A surface that mixes hydrophobic side chains with arginine and lysine sets a binder two tasks: covering nonpolar carbon while leaving the charges either paired or exposed to water. The site considered here, on peptide deformylase, is such a surface. All structures and binding outcomes described below are computed predictions, not measurements.

Target sequence: MTIQPVRLFGDPILRARAAEVETFDQQVRQLVTDLTDTMYESGGVGMAAPQIGVGLRVFVYDTGDARGHLINPEFEVDGDETQTGPEGCLSIPGVREDVTRAMAVRARGVDMTGAPVEFRAEGLLARCVQHETDHLDGVLFLQRLEPALRKEAMRTIRESSWFTAGITVVPAAEIGGRKRADASGRGR

Starting minibinder, 89 residues: MKEFYERVKAVIEMEDLAEIRKEMFSLVDYYDKNPEEFVDPMMYALMALLYYYMGDEDDDKGTFDESDKKFVGEFLKPFVEQYDKVYNQ

Structure prediction before any mutation:
């Protein structure tokens, strides 16, 4: 099964620093497939390996205009321009707040064969690269929010049915169903 | 965990907002630096929520009011109730 359960806020893996990939074998190729299939099933524009319970520095993305994966990613901010707009996270259902990110970044890493990858991203893709790279450092977008928005987001999480029920892992389809009903995009 | 439980229990009984704020930052800092001690998934999730709620101490100076005290107290009370059964049986 290539579609994997998604880890939610409260799972310790989402706060851990993911390990670098050192061996580029079938397991890594399967991970990229699993992330990609799970991303589509959950309705996301990006997904990082910790979100499916794997502590490796891998993420996938599909912003419509660009799709792919990046392993052992790094990025540098390109210029001084910023963008402020809504972000959500497949691992934090029901929370969507404005986040300020760099407008453009230069991303680099390797693909699943170990070959070098480098590209310039701007707009939504730049937001996605920043968001997904944060996941690999154990950083949630909640840490990027202005204090008032952060406190509001945490109140929303506390009142969420999944949190009050102690649910920290769900099928990807359950998230995809919520996203379709919500009509709001989960920016990644 | 017994010492941490006693500190949490003391916070719920505090009245001074500045003292509550200071102790809460100390508690979430302890949680952040000692995640392996929080093995109960519900307790870990509760502390994670408080960690993100409190934010950075230097950025949030002077922003802890009665609504924050209420939120924190309501959130910590179930934790105390659970561990009262463990330590006071």
């Amino acid at each position: 099964m290539t579609i994997q359960p998604v880890r939610l806020f409260g799972d310790p893996i989402l706060r851990a620093r993911a390990a670098e990939v050192e061996t580029f074998d079938q397991q890594v190729r399967q991970l990229v497939t699993d992330l990609t299939d799970t991303m589509y099933e959950s309705g996301g524009v990006g997904m990082a390996a910790p979100q499916i319970g794997v502590g490796l520095r891998v993420f996938v993305y599909d912003t419509g205009d660009a799709r792919g994966h990046l392993i052992n990613p790094e990025f540098e901010v390109d210029g001084d321009e910023t963008q402020t707009g809504p972000e959500g996270c497949l691992s934090i259902p029901g929370v969507r707040e404005d986040v300020t990110r760099a407008m453009a970044v230069r991303a680099r890493g390797v693909d699943m064969t170990g070959a070098p990858v480098e590209f310039r991203a701007e707009g939504l893709l730049a937001r996605c690269v920043q968001h997904e790279t944060d996941h690999l450092d154990g950083v949630l977008f909640l840490q990027r929010l202005e204090p008032a928005l952060r406190k509001e987001a945490m109140r929303t999480i506390r009142e969420s049915s999944w949190f009050t029920a102690g649910i920290t892992v769900v099928p990807a389809a359950e998230i995809g169903g919520r996203k379709r009903a919500d009509a709001s995009g989960r920016g990644r | 965990m017994k010492e941490f439980y006693e500190r949490v229990k003391a916070v719920i009984e505090m009245e001074d907002l500045a003292e509550i704020r200071k102790e809460m930052f100390s508690l979430v800092d302890y949680y952040d630096k000692n995640p392996e001690e929080f093995v109960d998934p519900m307790m870990y999730a509760l502390m994670a929520l408080l960690y993100y709620y409190m934010g950075d101490e230097d950025d949030d100076k002077g922003t802890f009011d009665e609504s924050d005290k209420k939120f924190v107290g309501e959130f910590l009370k179930p934790f105390v109730e659970q561990y009262d059964k463990v330590y006071n049986q």

The binder's third helix lies across the target's Phe9, Met154 and Phe163. Its second helix meets the target's Arg15, while a loop and the fourth helix face Arg150, Lys151, Arg155 and Arg158. Every substitution is in the binder, and each variant is compared with its parent, the best design up to that point.

Once Asp60→Ser + Phe71→Tyr is introduced, the design becomes a much weaker predicted binder. Loop residue Asp60 rests against the target's Pro147 and pairs with Arg150, whereas the uncharged serine holds neither. In the fourth helix, tyrosine keeps Phe71's contact with the target's Arg155 but loses Arg158. Either change could be responsible.

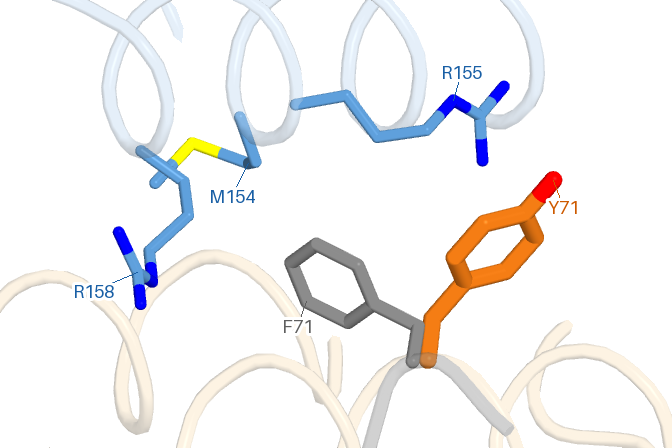
Phe71→Tyr beside the target's Met154, Arg155 and Arg158, with the old side chain gray, the new one orange and target residues blue. These views use one predicted model apiece and draw its polar contacts as dashes; the text counts only contacts that most of the models share.

Introduced into the starting binder, Tyr53→Ala is a large setback for predicted binding. This third-helix tyrosine lies against the target's Lys151 and Met154 and hydrogen-bonds to Arg155. With alanine, the binder cannot be placed reliably, probably because a methyl group replaces neither the ring nor its hydroxyl.

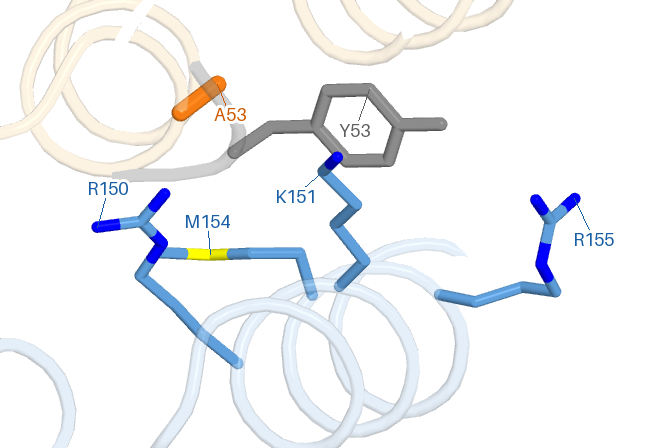
Tyr53→Ala with the target's Arg150, Lys151, Met154 and Arg155.

Under Tyr52→Val, predicted affinity for the target goes down sharply. Tyr52, also in the third helix, nestles among the target's Phe9, Leu140, Leu142, Gln143 and Met154. The variant yields no dependable model of the complex. Valine is presumably too short to span this patch, and its branched shape also suits a helix less well.

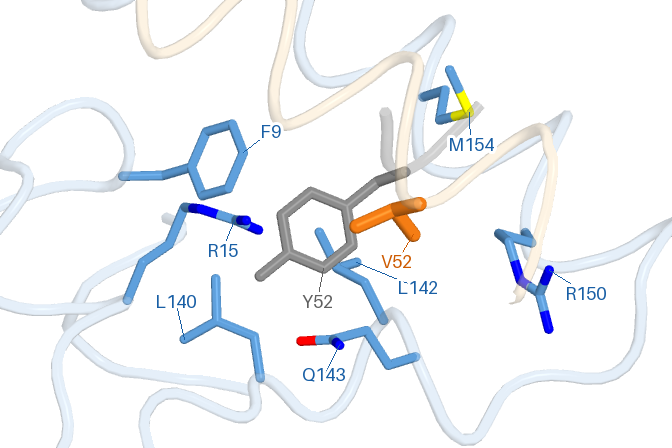
Tyr52→Val among the target's Phe9, Leu140, Leu142, Gln143 and Met154.

Once Phe71→Glu + Phe75→Glu is introduced, the design is expected to bind far more weakly. Both fourth-helix rings lean on the target's Arg158, and Phe71 also on Arg155. Although glutamates are natural partners for arginines, the binding mode becomes uncertain. Complementary charge apparently does not make up for removing both rings.

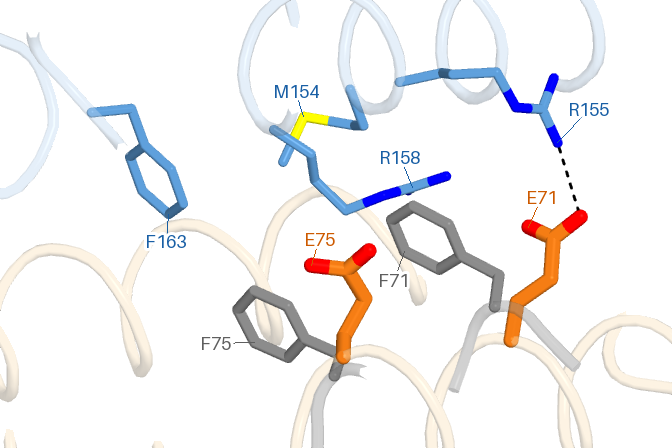
Phe71→Glu + Phe75→Glu opposite the target's Met154, Arg155, Arg158 and Phe163.

Introduced together, Leu49→Arg + Glu74→Trp are a severe setback for modelled binding. Leu49 reaches from the third helix to the target's Phe9, Met154, Ile157, Arg158 and Phe163, while fourth-helix Glu74 forms a salt bridge with Arg158. No convincing complex emerges. A charge forced into hydrophobic surroundings is a plausible cause, though removing the glutamate may contribute.

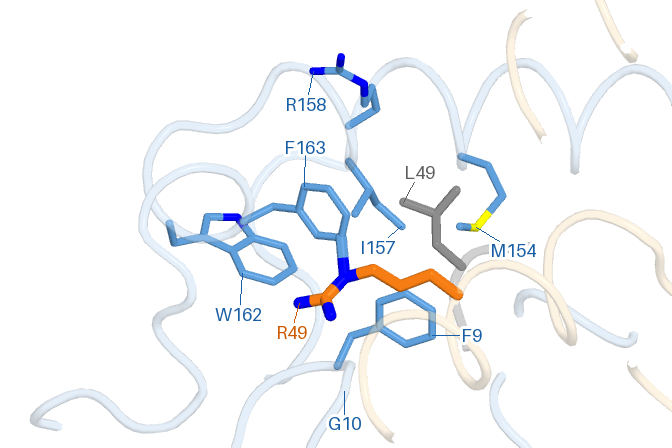
Leu49→Arg amid the target's Phe9, Met154, Ile157, Arg158 and Phe163.

Under Tyr44→Lys, computed affinity goes down. Early in the third helix, the tyrosine covers Gly10 and Pro12 of the target, where lysine finds no lasting contact. Glycine and proline likely make a better seat for a flat ring than for a flexible, charged chain. Farther away, the binder's Asp60 loses its salt bridge.

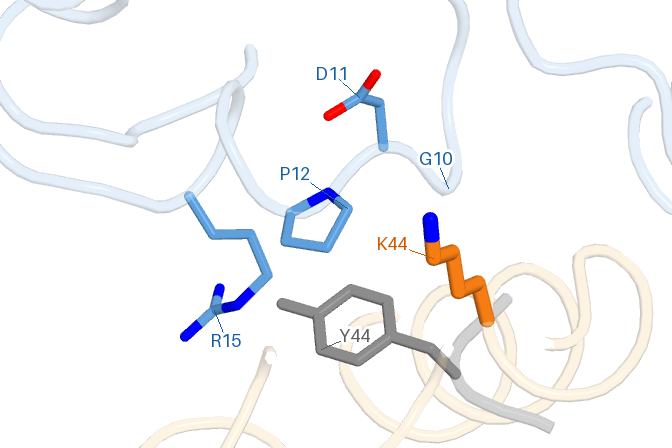
Tyr44→Lys near the target's Gly10, Asp11, Pro12 and Arg15.

Once Asp68→Ala is introduced, the design becomes a far weaker binder in the predictions. Asp68, in the fourth helix, forms a salt bridge with the target's Lys151. Alanine cannot do so, and the binder's placement becomes doubtful, suggesting that this charge pair helps hold the helix against the target.

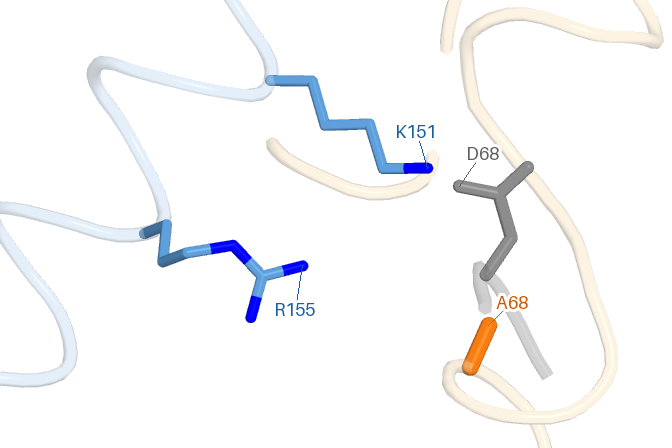
Asp68→Ala with the target's Lys151 and Arg155.

Introduced into the same parent, Asp32→Tyr + Asp68→Trp is a major setback for predicted binding. The pair removes the acids that meet the target's Arg15 and Lys151, from the second and fourth helices respectively, and leaves no well-defined complex. Since replacing Asp68 alone is already costly, little can be concluded about position 32.

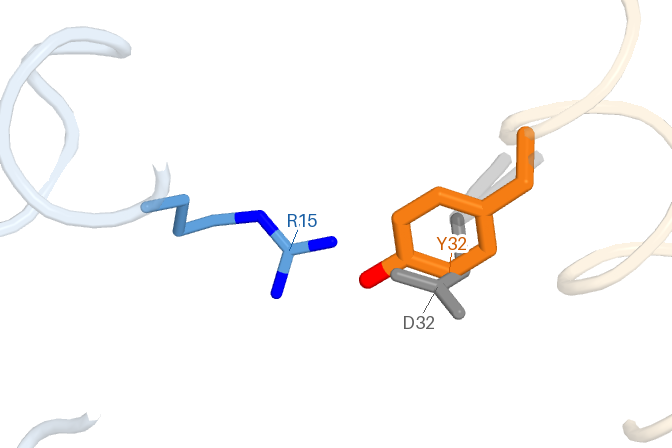
Asp32→Tyr beside the target's Arg15, with the variant superimposed on the parent's pose.

Under Ser67→Trp, expected affinity holds steady. The fourth-helix serine only grazes the target's Arg155, and tryptophan does no more. The larger side chain seems to find no extra surface to cover, and the starting design remains the parent.

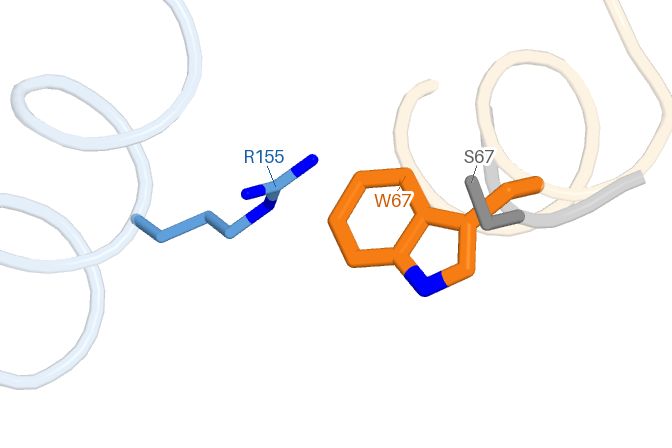
Ser67→Trp near the target's Arg155.

Once Gly62→Asn is introduced, the design becomes a tighter predicted binder. The loop glycine has no persistent partner, but asparagine meets the target's Pro147 and hydrogen-bonds to Arg150. The binder's Lys61 also gains contact with Pro147 and a salt bridge to the target's Glu146, while its Asp60 gives up the bridge to Arg150. The benefit may therefore come from the whole loop settling differently. This variant becomes the parent.

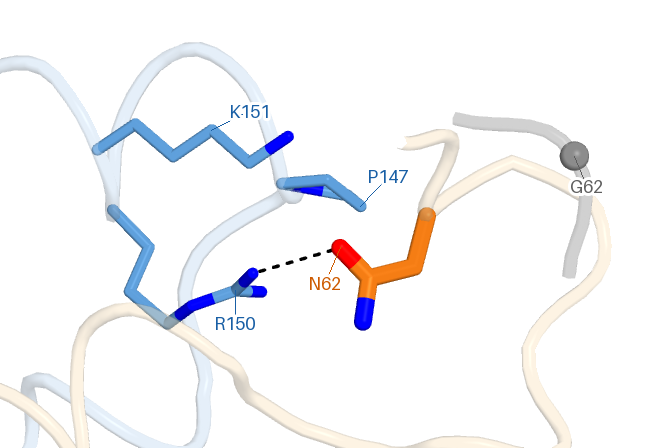
Gly62→Asn with the target's Pro147, Arg150 and Lys151, the earlier binder superimposed on the variant's pose.

Introduced into this binder, Tyr31→Trp + Tyr51→Trp is an improvement for predicted binding. The tyrosines, on the second and third helices, both lie against the target's Arg15. The tryptophans keep that packing, and Trp51 also reaches the target's Gln143, although position 31 loses its hydrogen bond to Arg15. Broad indole rings often pair well with arginine, which may explain the gain, but neither substitution can be credited alone. Both are carried forward.

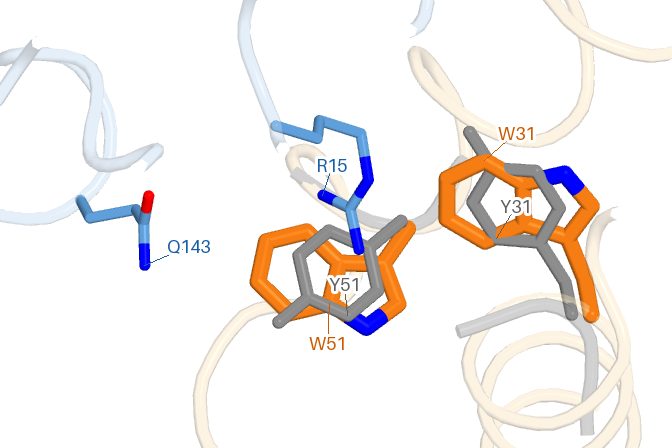
Tyr31→Trp + Tyr51→Trp with the target's Arg15 and Gln143.

Under Leu49→Lys + Trp51→Arg, modelled affinity falls steeply. Positive charges replace the leucine in the target's hydrophobic cluster and the ring beside its Arg15, and the bound arrangement is left unresolved. Charge burial and repulsion are both plausible. As with arginine at position 49, a second substitution prevents a firm attribution.

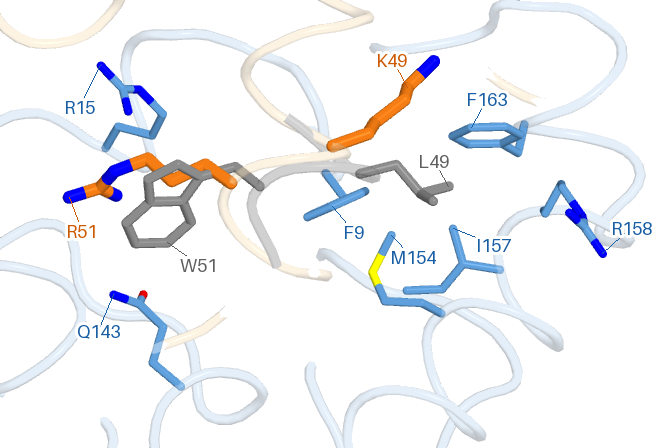
Leu49→Lys + Trp51→Arg with the target's Phe9, Arg15, Gln143, Met154 and Phe163.

Once Tyr53→Trp + Met54→Gln is introduced, the design is predicted to bind much more weakly. Tryptophan still covers the target's Lys151 and Met154 but lacks the hydrogen bond to Arg155. Neighboring position 54 only brushes the target's Arg150, before and after. The tyrosine hydroxyl may be important, though effects of the bulkier ring or the glutamine cannot be excluded.

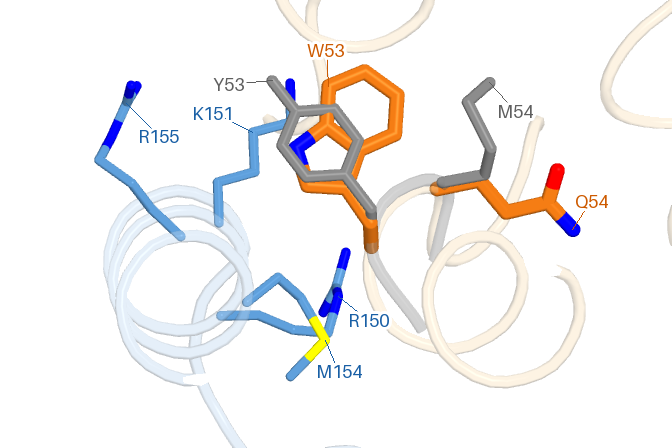
Tyr53→Trp + Met54→Gln opposite the target's Arg150, Lys151, Met154 and Arg155.

Introduced on its own, Glu74→Tyr is a neutral change for computed binding. In this parent, Glu74 meets the target's Arg158 through a backbone hydrogen bond rather than the original salt bridge. Tyrosine preserves that bond, which may be why the exchange matters little. Glutamate is retained.

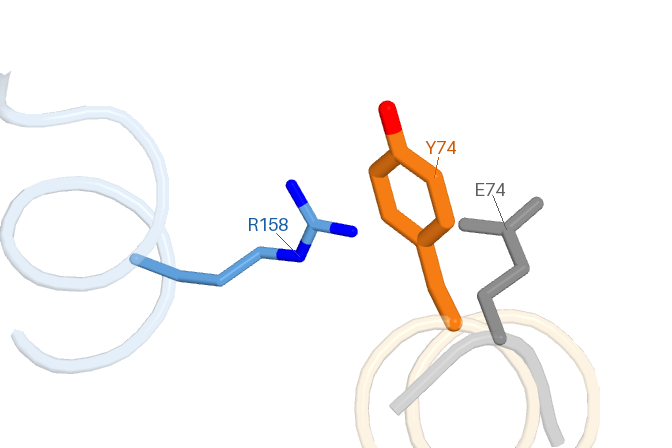
Glu74→Tyr beside the target's Arg158.

Under Phe75→Val, predicted affinity goes up. The fourth-helix phenylalanine rests on the target's Arg158, which the smaller valine scarcely reaches. The contacts do not account for the gain, but valine is carried forward.

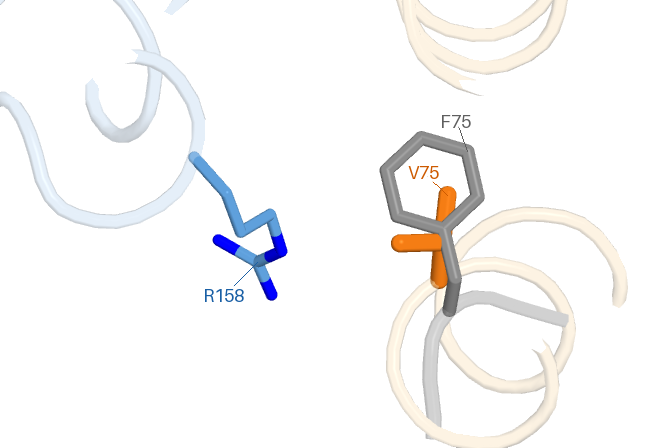
Phe75→Val beside the target's Arg158.

Once Tyr44→His + Phe71→Gln is introduced, the design becomes a weaker modelled binder. Histidine keeps contact with the target's Pro12 but not Gly10, and glutamine only skims Arg155 and Arg158. The binder's Tyr52 and Tyr53 also lose hydrogen bonds to the target's Arg15 and Arg155, respectively. Reduced coverage at the flanks may loosen the center, although the two effects cannot be separated.

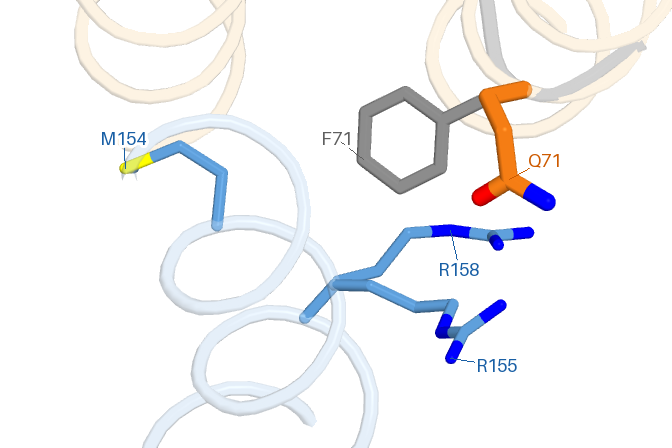
Phe71→Gln with the target's Met154, Arg155 and Arg158.

The best design of the series carries Tyr31→Trp + Tyr51→Trp + Gly62→Asn + Phe75→Val. Its predicted binding is far better than that of the start, and its interface is modelled with confidence.

Final sequence: MKEFYERVKAVIEMEDLAEIRKEMFSLVDYWDKNPEEFVDPMMYALMALLWYYMGDEDDDKNTFDESDKKFVGEVLKPFVEQYDKVYNQ

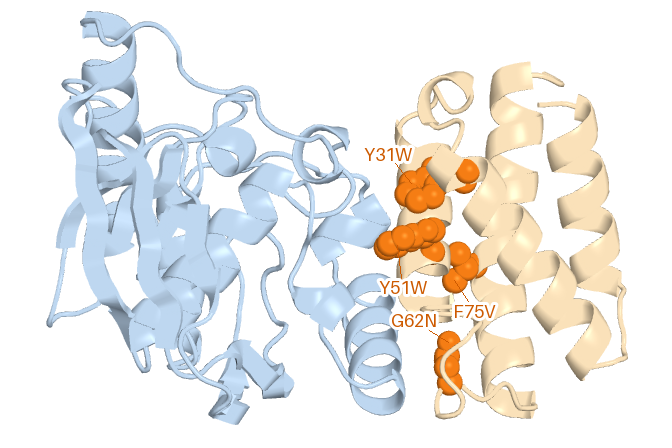
The final complex, with the target pale blue, the binder pale orange and side chains that differ from the start as orange spheres.

Against this target, the predictions favor a hydrophobic and aromatic face on the binder's third helix. Leu49 sits in the target's cluster around Phe9, Met154 and Phe163, Tyr52 spans the adjoining patch, Tyr53 combines packing with a hydrogen bond, and Tyr44 covers the target's Gly10 and Pro12. Around this core, they favor rings against the target's arginines: the tryptophan pair at 31 and 51 for Arg15, and phenylalanine at 71 for Arg155 and Arg158. They also favor aspartate at 68 opposite the target's Lys151, asparagine at 62 beside its Pro147, and valine over phenylalanine at 75.

Large aromatics at binder positions 67 and 74 bring no predicted benefit. The clearest changes to avoid are shortening Tyr52 or Tyr53, removing the acid at 68 and placing lysine at 44. On the less direct evidence of paired substitutions, the predictions also disfavor positive charge at 49 and 51 and glutamates at 71 and 75.